Substitutions in a minibinder against CbpM

The target is the chaperone modulatory protein CbpM from Alphaproteobacteria.

Target sequence: MAAITHVFTIARVAELLGEDEDWLREISVEMEPEDGIISVYSIGDDYTPAFTDFGIDNLRQLVDIYKEDAKQLAAAPDKTKQRP

Starting minibinder sequence: SNYPVIYILNLDPEIVGELKYYVLFEYDKKRGLIKAYLVYWEDGKEIEIEISKPNPTIDEIIEEFERIKGEKFSEEQKKLLRRVFEKFLRAIQ

Predicted starting complex, target first:
Amino acid sequence: MAAITHVFTIARVAELLGEDEDWLREISVEMEPEDGIISVYSIGDDYTPAFTDFGIDNLRQLVDIYKEDAKQLAAAPDKTKQRP
Amino acid sequence: SNYPVIYILNLDPEIVGELKYYVLFEYDKKRGLIKAYLVYWEDGKEIEIEISKPNPTIDEIIEEFERIKGEKFSEEQKKLLRRVFEKFLRAIQ
Repeated sequence: MAAITHVFTIARVAELLGEDEDWLREISVEMEPEDGIISVYSIGDDYTPAFTDFGIDNLRQLVDIYKEDAKQLAAAPDKTKQRP
Repeated sequence: SNYPVIYILNLDPEIVGELKYYVLFEYDKKRGLIKAYLVYWEDGKEIEIEISKPNPTIDEIIEEFERIKGEKFSEEQKKLLRRVFEKFLRAIQ
């Protein structure tokens, strides 16, 4: 018996994580349904990505990975690229 | 992916933050069961109704949810339920 207790739209998740929604849409393309991302349909044929609690945890992990990579890149390259 | 096929129809006229009133369809491939959940809030409590059958029709699902909740879906909501269930059925074939 599998029950999904909470489903949050990507707009709400962006608020919860303090991140840009469009950026989250871009990185969430990597996620598969088993990672807790869900397609939600609504009246008027509206469609939005949404997340379970598990999906938020996985998306947060992706955010952390991308930010760590950006921090490491910023720490290394700018000081050395100006040597003719 | 091998798992799971999950489709949600939001039954609120607006999508805001957390979904509060929706139907979820899920396919349990190992058991050959289609699962349908109706989720709503009543008096500050979340209520979940589950139906699990090998081969339900959408009309059976609608009638059972209406019987248990004690409230009819609107004709617009039923139209959407049928359309999303058709998409779900195609996805699990």

Every structure and outcome here reflects a computed view of the interface, not a laboratory measurement.

Q: The starting sequence is the first working design. What does N10F, in the binder's first strand, do?

A: Predicted binding is reduced. Binder N10 makes a backbone hydrogen bond with target Y41, and with phenylalanine there the binder cannot be placed reliably on the target. A bulky ring may crowd the paired strands, though there are no trustworthy new contacts to confirm this. N10 stays.

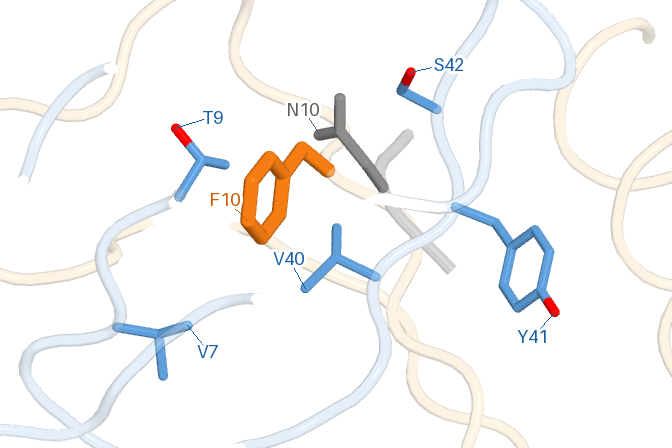
N10F near target V7, T9, V40, Y41 and S42, with the old side chain in gray, the new one in orange and target residues in blue. Each close-up shows one of several predicted models, with close polar atoms joined by dashes; the description keeps to bonds found in a majority of the models.

Q: How does the binder fare with two loop substitutions, Y3R+E18I?

A: Predicted binding is unchanged. Binder Y3 only grazes target P33 and E34, whereas R3 forms a salt bridge with target E32. Binder I18 still lies against target F8 but gives up the hydrogen bond and packing that E18 has with target H6, and binder G17 loses a hydrogen bond to target T9. Gains and losses may cancel, and neither substitution is kept.

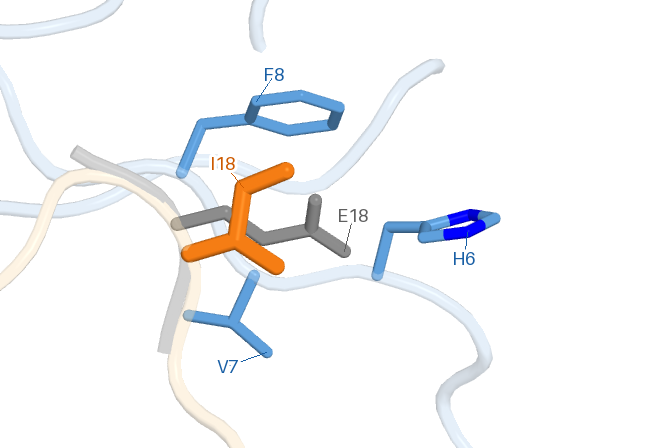
E18I beside target H6, V7 and F8.

Q: What happens with G17I, in a binder loop?

A: This mutant is expected to be a weaker binder. The backbone of G17 hydrogen-bonds to target T9, while I17 rests against target R12 instead. Some contacts form elsewhere, but the losses include binder L19's backbone bond to target V7 and binder E18's contact with target F8. Glycine probably allows a backbone shape that a branched residue cannot easily adopt. G17 is retained.

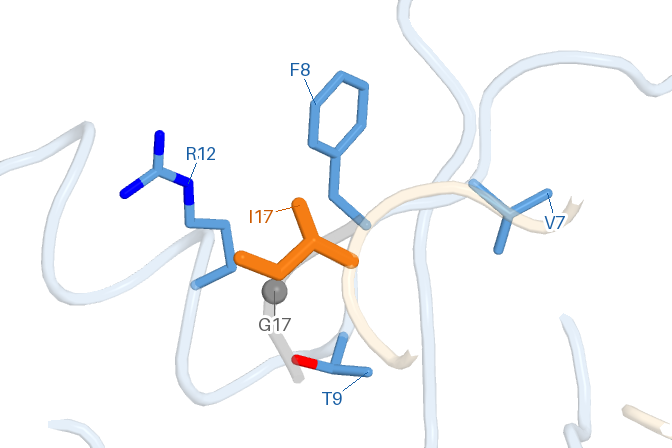
G17I with target V7, F8, T9 and R12.

Q: What is the effect of I15E, in the same loop?

A: Predicted binding stays about level. Binder I15 sits against target T9 and S42, and glutamate finds no lasting partner. New contacts nearby, including a hydrogen bond from the binder's V16 backbone to target T9, may compensate. The working design stays as it is.

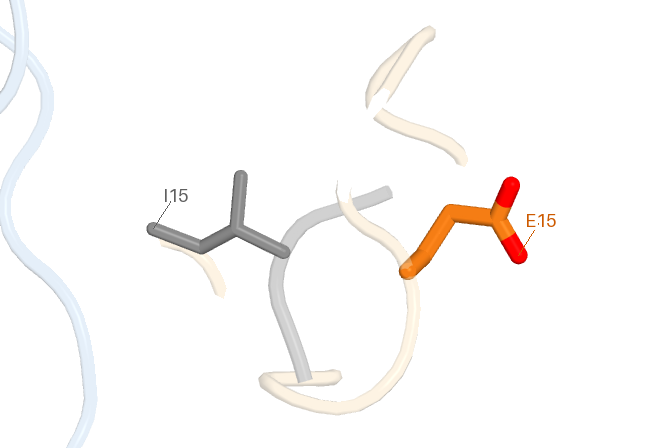
I15E, with the old binder laid onto the new pose and no target residue close enough to draw.

Q: How does Y27R, in the binder's second strand, compare?

A: Predicted binding is unchanged. Neither tyrosine nor arginine holds a contact with the target here, which probably explains the tolerance. Elsewhere, binder N10, E76 and L80 settle against target S42, I43 and Y41 respectively, without evident benefit. The substitution is set aside.

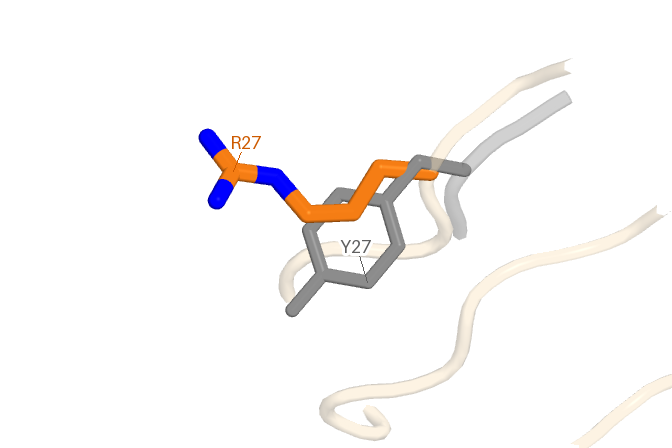
Y27R, with no target residue near enough to be shown.

Q: And E26V, one position earlier?

A: The mutant is expected to bind about as well as the working design. Binder E26 merely brushes target A2, and the shorter valine makes no consistent contact, so little seems to be at stake. E26 remains.

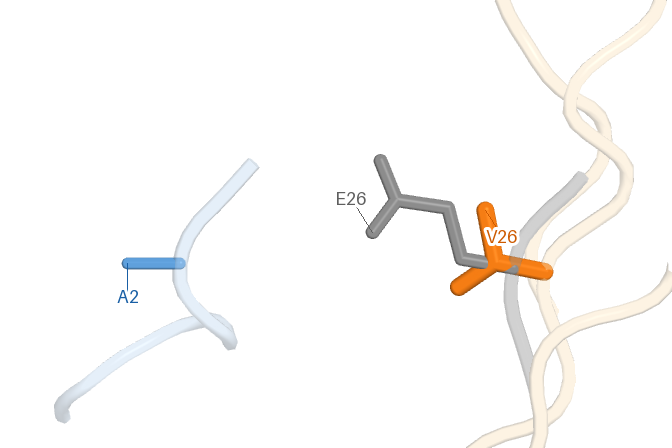
E26V near target A2.

Q: What does L9V do in the binder's first strand?

A: Predicted binding is improved. Binder L9 lies against target Y41, which the smaller V9 hardly reaches, while binder N10 gains contact with target S42 and binder E76 with target I43. Those gains also appear with Y27R, so they do not explain the result by themselves. Valine favors strand conformations and may steady the segment that pairs with the target. L9V enters the working design.

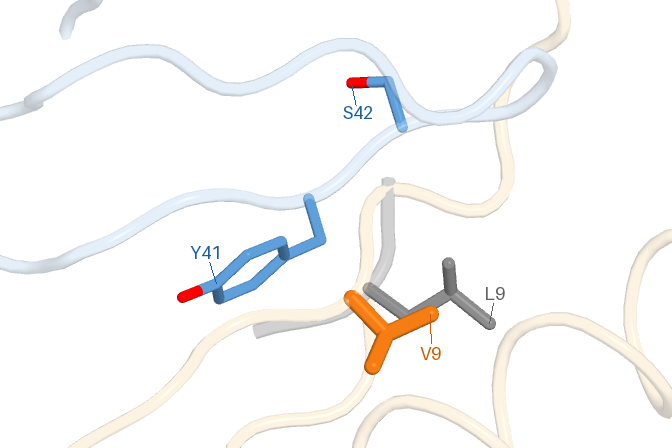
L9V beside target Y41 and S42.

Q: With V9 in place, what comes of W41T in the binder's third strand?

A: There is no appreciable change in predicted binding. Neither binder W41 nor T41 engages the target consistently in this comparison, suggesting that the large ring contributes little. The working design keeps W41.

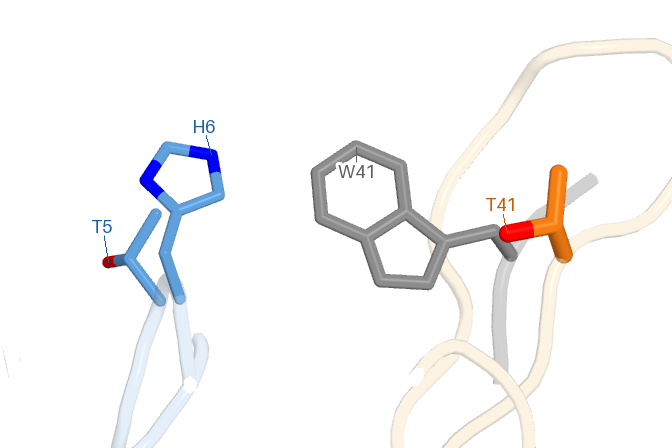
Binder W41T near target T5 and H6.

Q: How does the binder respond to the loop substitution L19T?

A: Predicted binding is sharply reduced. Binder L19 makes a backbone hydrogen bond with target V7 and nestles against both V7 and V40. Threonine keeps the V7 interactions but loses V40, and a new contact between binder Y37 and target A2 does not make up for it. A short, polar side chain is probably a poor bridge between these hydrophobic residues. L19 stays.

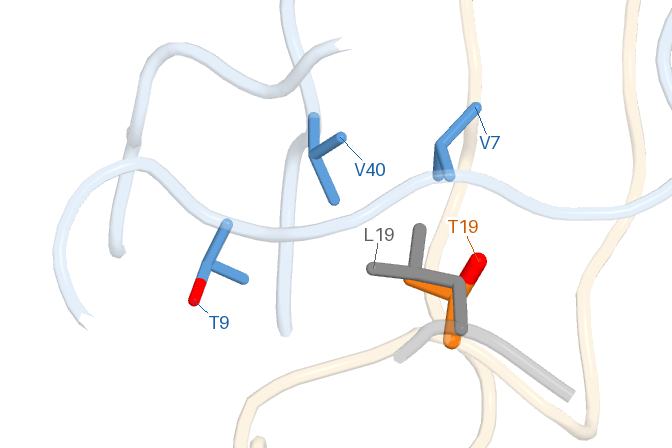
L19T with target V7, T9 and V40.

Q: What about D28L, in the binder's second strand?

A: This is expected to be a much weaker binder. Binder D28 has no persistent contact with the target, yet the mutant yields no dependable model of the complex, so contacts do not explain the result. Aspartate may support the binder's own fold. The substitution is dropped.

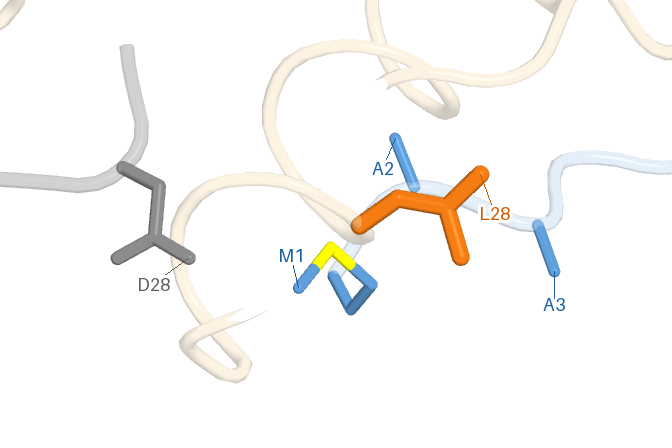
D28L, with the mutant laid onto the earlier design's pose, near target M1, A2 and A3.

Q: What follows from D12N+E46N, which removes two negative charges from the binder?

A: Predicted binding is unchanged. Loop position 12 skims target I43 as either residue. In the fourth strand, N46 loses the contact that E46 makes with target T5, while binder E18 picks up a hydrogen bond to target H6. Neither charge appears essential, and the pair is not carried forward.

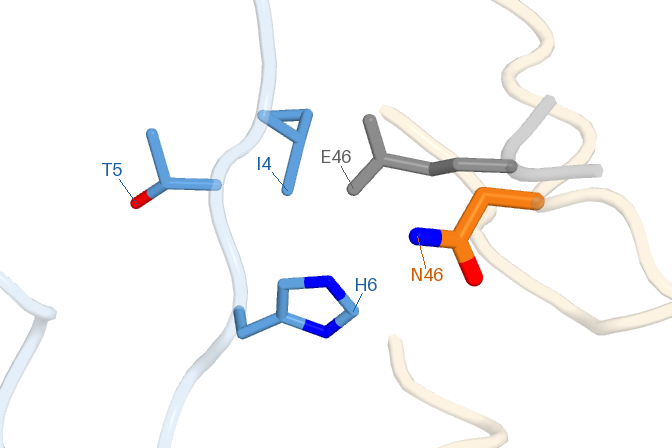
E46N near target I4, T5 and H6.

Q: How does the binder fare with V9E+E26V?

A: Predicted binding is greatly reduced. Binder E9 has only glancing contact with target Y41 and I43, much as V9 has with Y41, and binder V26 sits more firmly against target M1 than E26 does. These small shifts do not account for the drop. Because E26V alone is neutral in an earlier background, suspicion falls on V9E, which puts a charge near hydrophobic target residues and is less suited to a strand. Neither is kept.

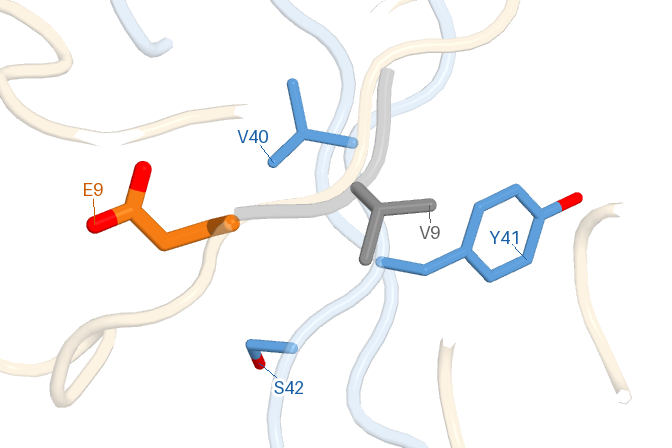
V9E, with the old binder laid onto the new pose, beside target V40, Y41 and S42.

Q: What is the effect of Y7M, in the binder's first strand?

A: The mutant is expected to be a stronger binder. Both side chains lean on target Y41, and binder L24 loses its contact with target I4, so the contacts offer no clear reason. Flexible methionine may fit the target's ring more comfortably than a rigid tyrosine does. Y7M joins L9V in the working design.

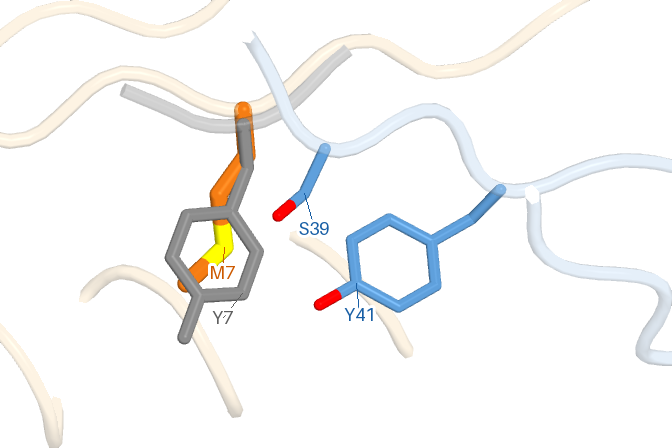
Y7M beside target S39 and Y41.

Q: What does N10E+Y22M do, across the binder's first and second strands?

A: Predicted binding is reduced by a wide margin. Binder E10 preserves N10's backbone bond to target Y41 and its hydrogen bond and packing with target S42, and position 22 stays at the fringe of target V7. The losses lie elsewhere, as binder Y3, I6 and I15 part from target E32, I38 and D46 respectively. A new negative charge may be unwelcome near target D45 and D46, but the two substitutions cannot be separated. Both are discarded.

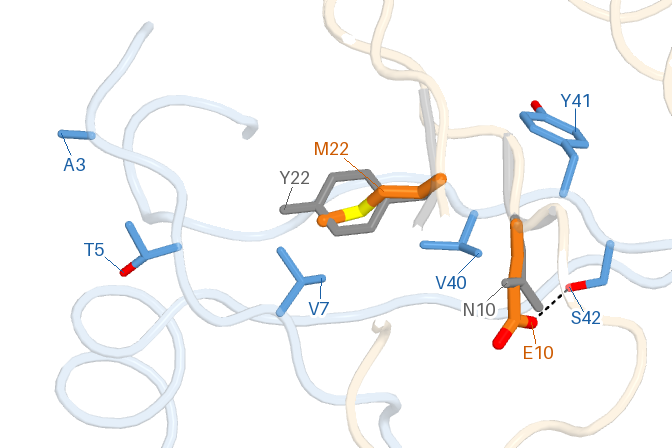
N10E+Y22M with target A3, T5, V7, V40, Y41 and S42.

Q: What happens with E48F+L80F, in the binder's fourth strand and second helix?

A: A far weaker binder is expected. Position 48 trades target A3 for I4, F80 meets the same target Y41, S42 and I43 as L80, and binder I15 loses target D46. The larger rings may nudge the binder out of a close fit, although neither can be blamed alone. The working design keeps E48 and L80.

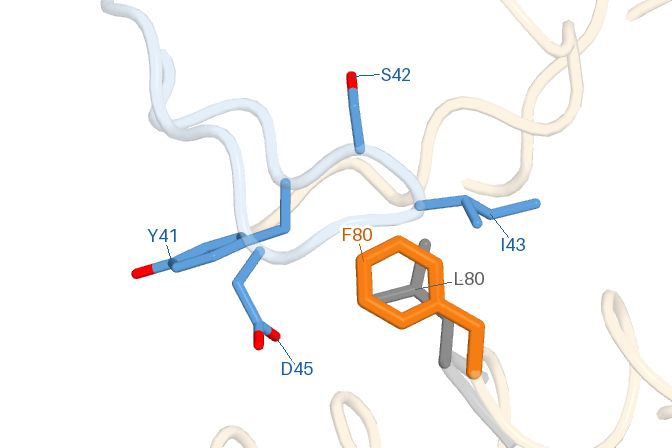
L80F with target Y41, S42, I43 and D45.

Q: How does Y3S+V16P, in two binder loops, compare?

A: Predicted binding is improved. Binder Y3 rests on target E32, whereas S3 only skirts E32, P33 and E34. Position 16 brushes target T9 either way, and binder I6 loses target I38, so the contacts do not explain the gain. Proline may stiffen the loop leading into G17 and L19, or serine may ease crowding, but neither is tested alone. Both are carried forward.

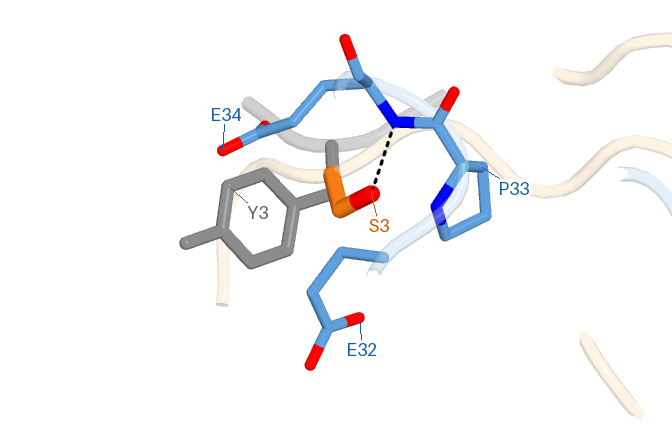
Y3S near target E32, P33 and E34.

The best design overall carries Y3S+Y7M+L9V+V16P. Its interface is modelled with confidence, and it is expected to be a much stronger binder than the starting design.

Final sequence: SNSPVIMIVNLDPEIPGELKYYVLFEYDKKRGLIKAYLVYWEDGKEIEIEISKPNPTIDEIIEEFERIKGEKFSEEQKKLLRRVFEKFLRAIQ

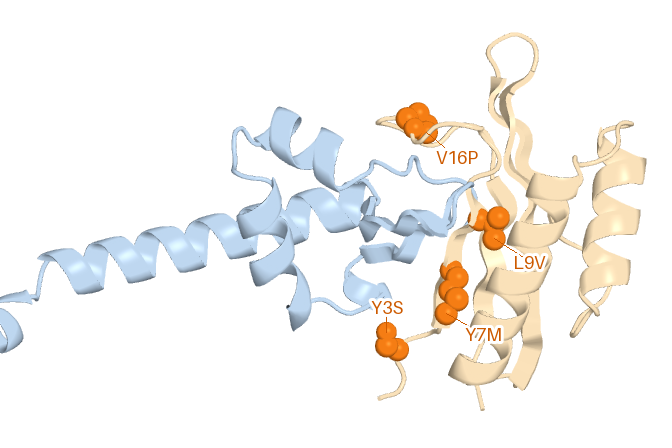
The whole final complex, with the target in pale blue, the binder in pale orange and the side chains that differ from the start as orange spheres.

The predictions favor a binder that pairs its backbone with two stretches of CbpM. Binder I8 and N10 hydrogen-bond to the target strand at S39 and Y41, while binder G17 and L19 do the same with target T9 and V7. Hydrophobic side chains link the two stretches, with binder I8 and L19 both touching target V7 and V40. Binder M7, L80, V84 and K87 gather around target Y41, and at the edges binder E18 hydrogen-bonds to target H6 and binder R83 forms a salt bridge with target D45.

Among the binder residues compared, the predictions prefer a flexible hydrophobic methionine at 7, a compact strand-forming valine at 9, a small neutral asparagine at 10, glycine at 17 and a leucine at 19 that reaches target V40. They also favor S3 and P16 as a pair, and tolerate the changes tried at 15, 27 and 41. They argue against bulk at 10 or 17, a short polar residue at 19, and leucine in place of D28, even though D28 makes no lasting target contact. With less certainty, because the evidence comes from paired substitutions, they also discourage negative charge at 9 or 10 and aromatic rings at 48 and 80.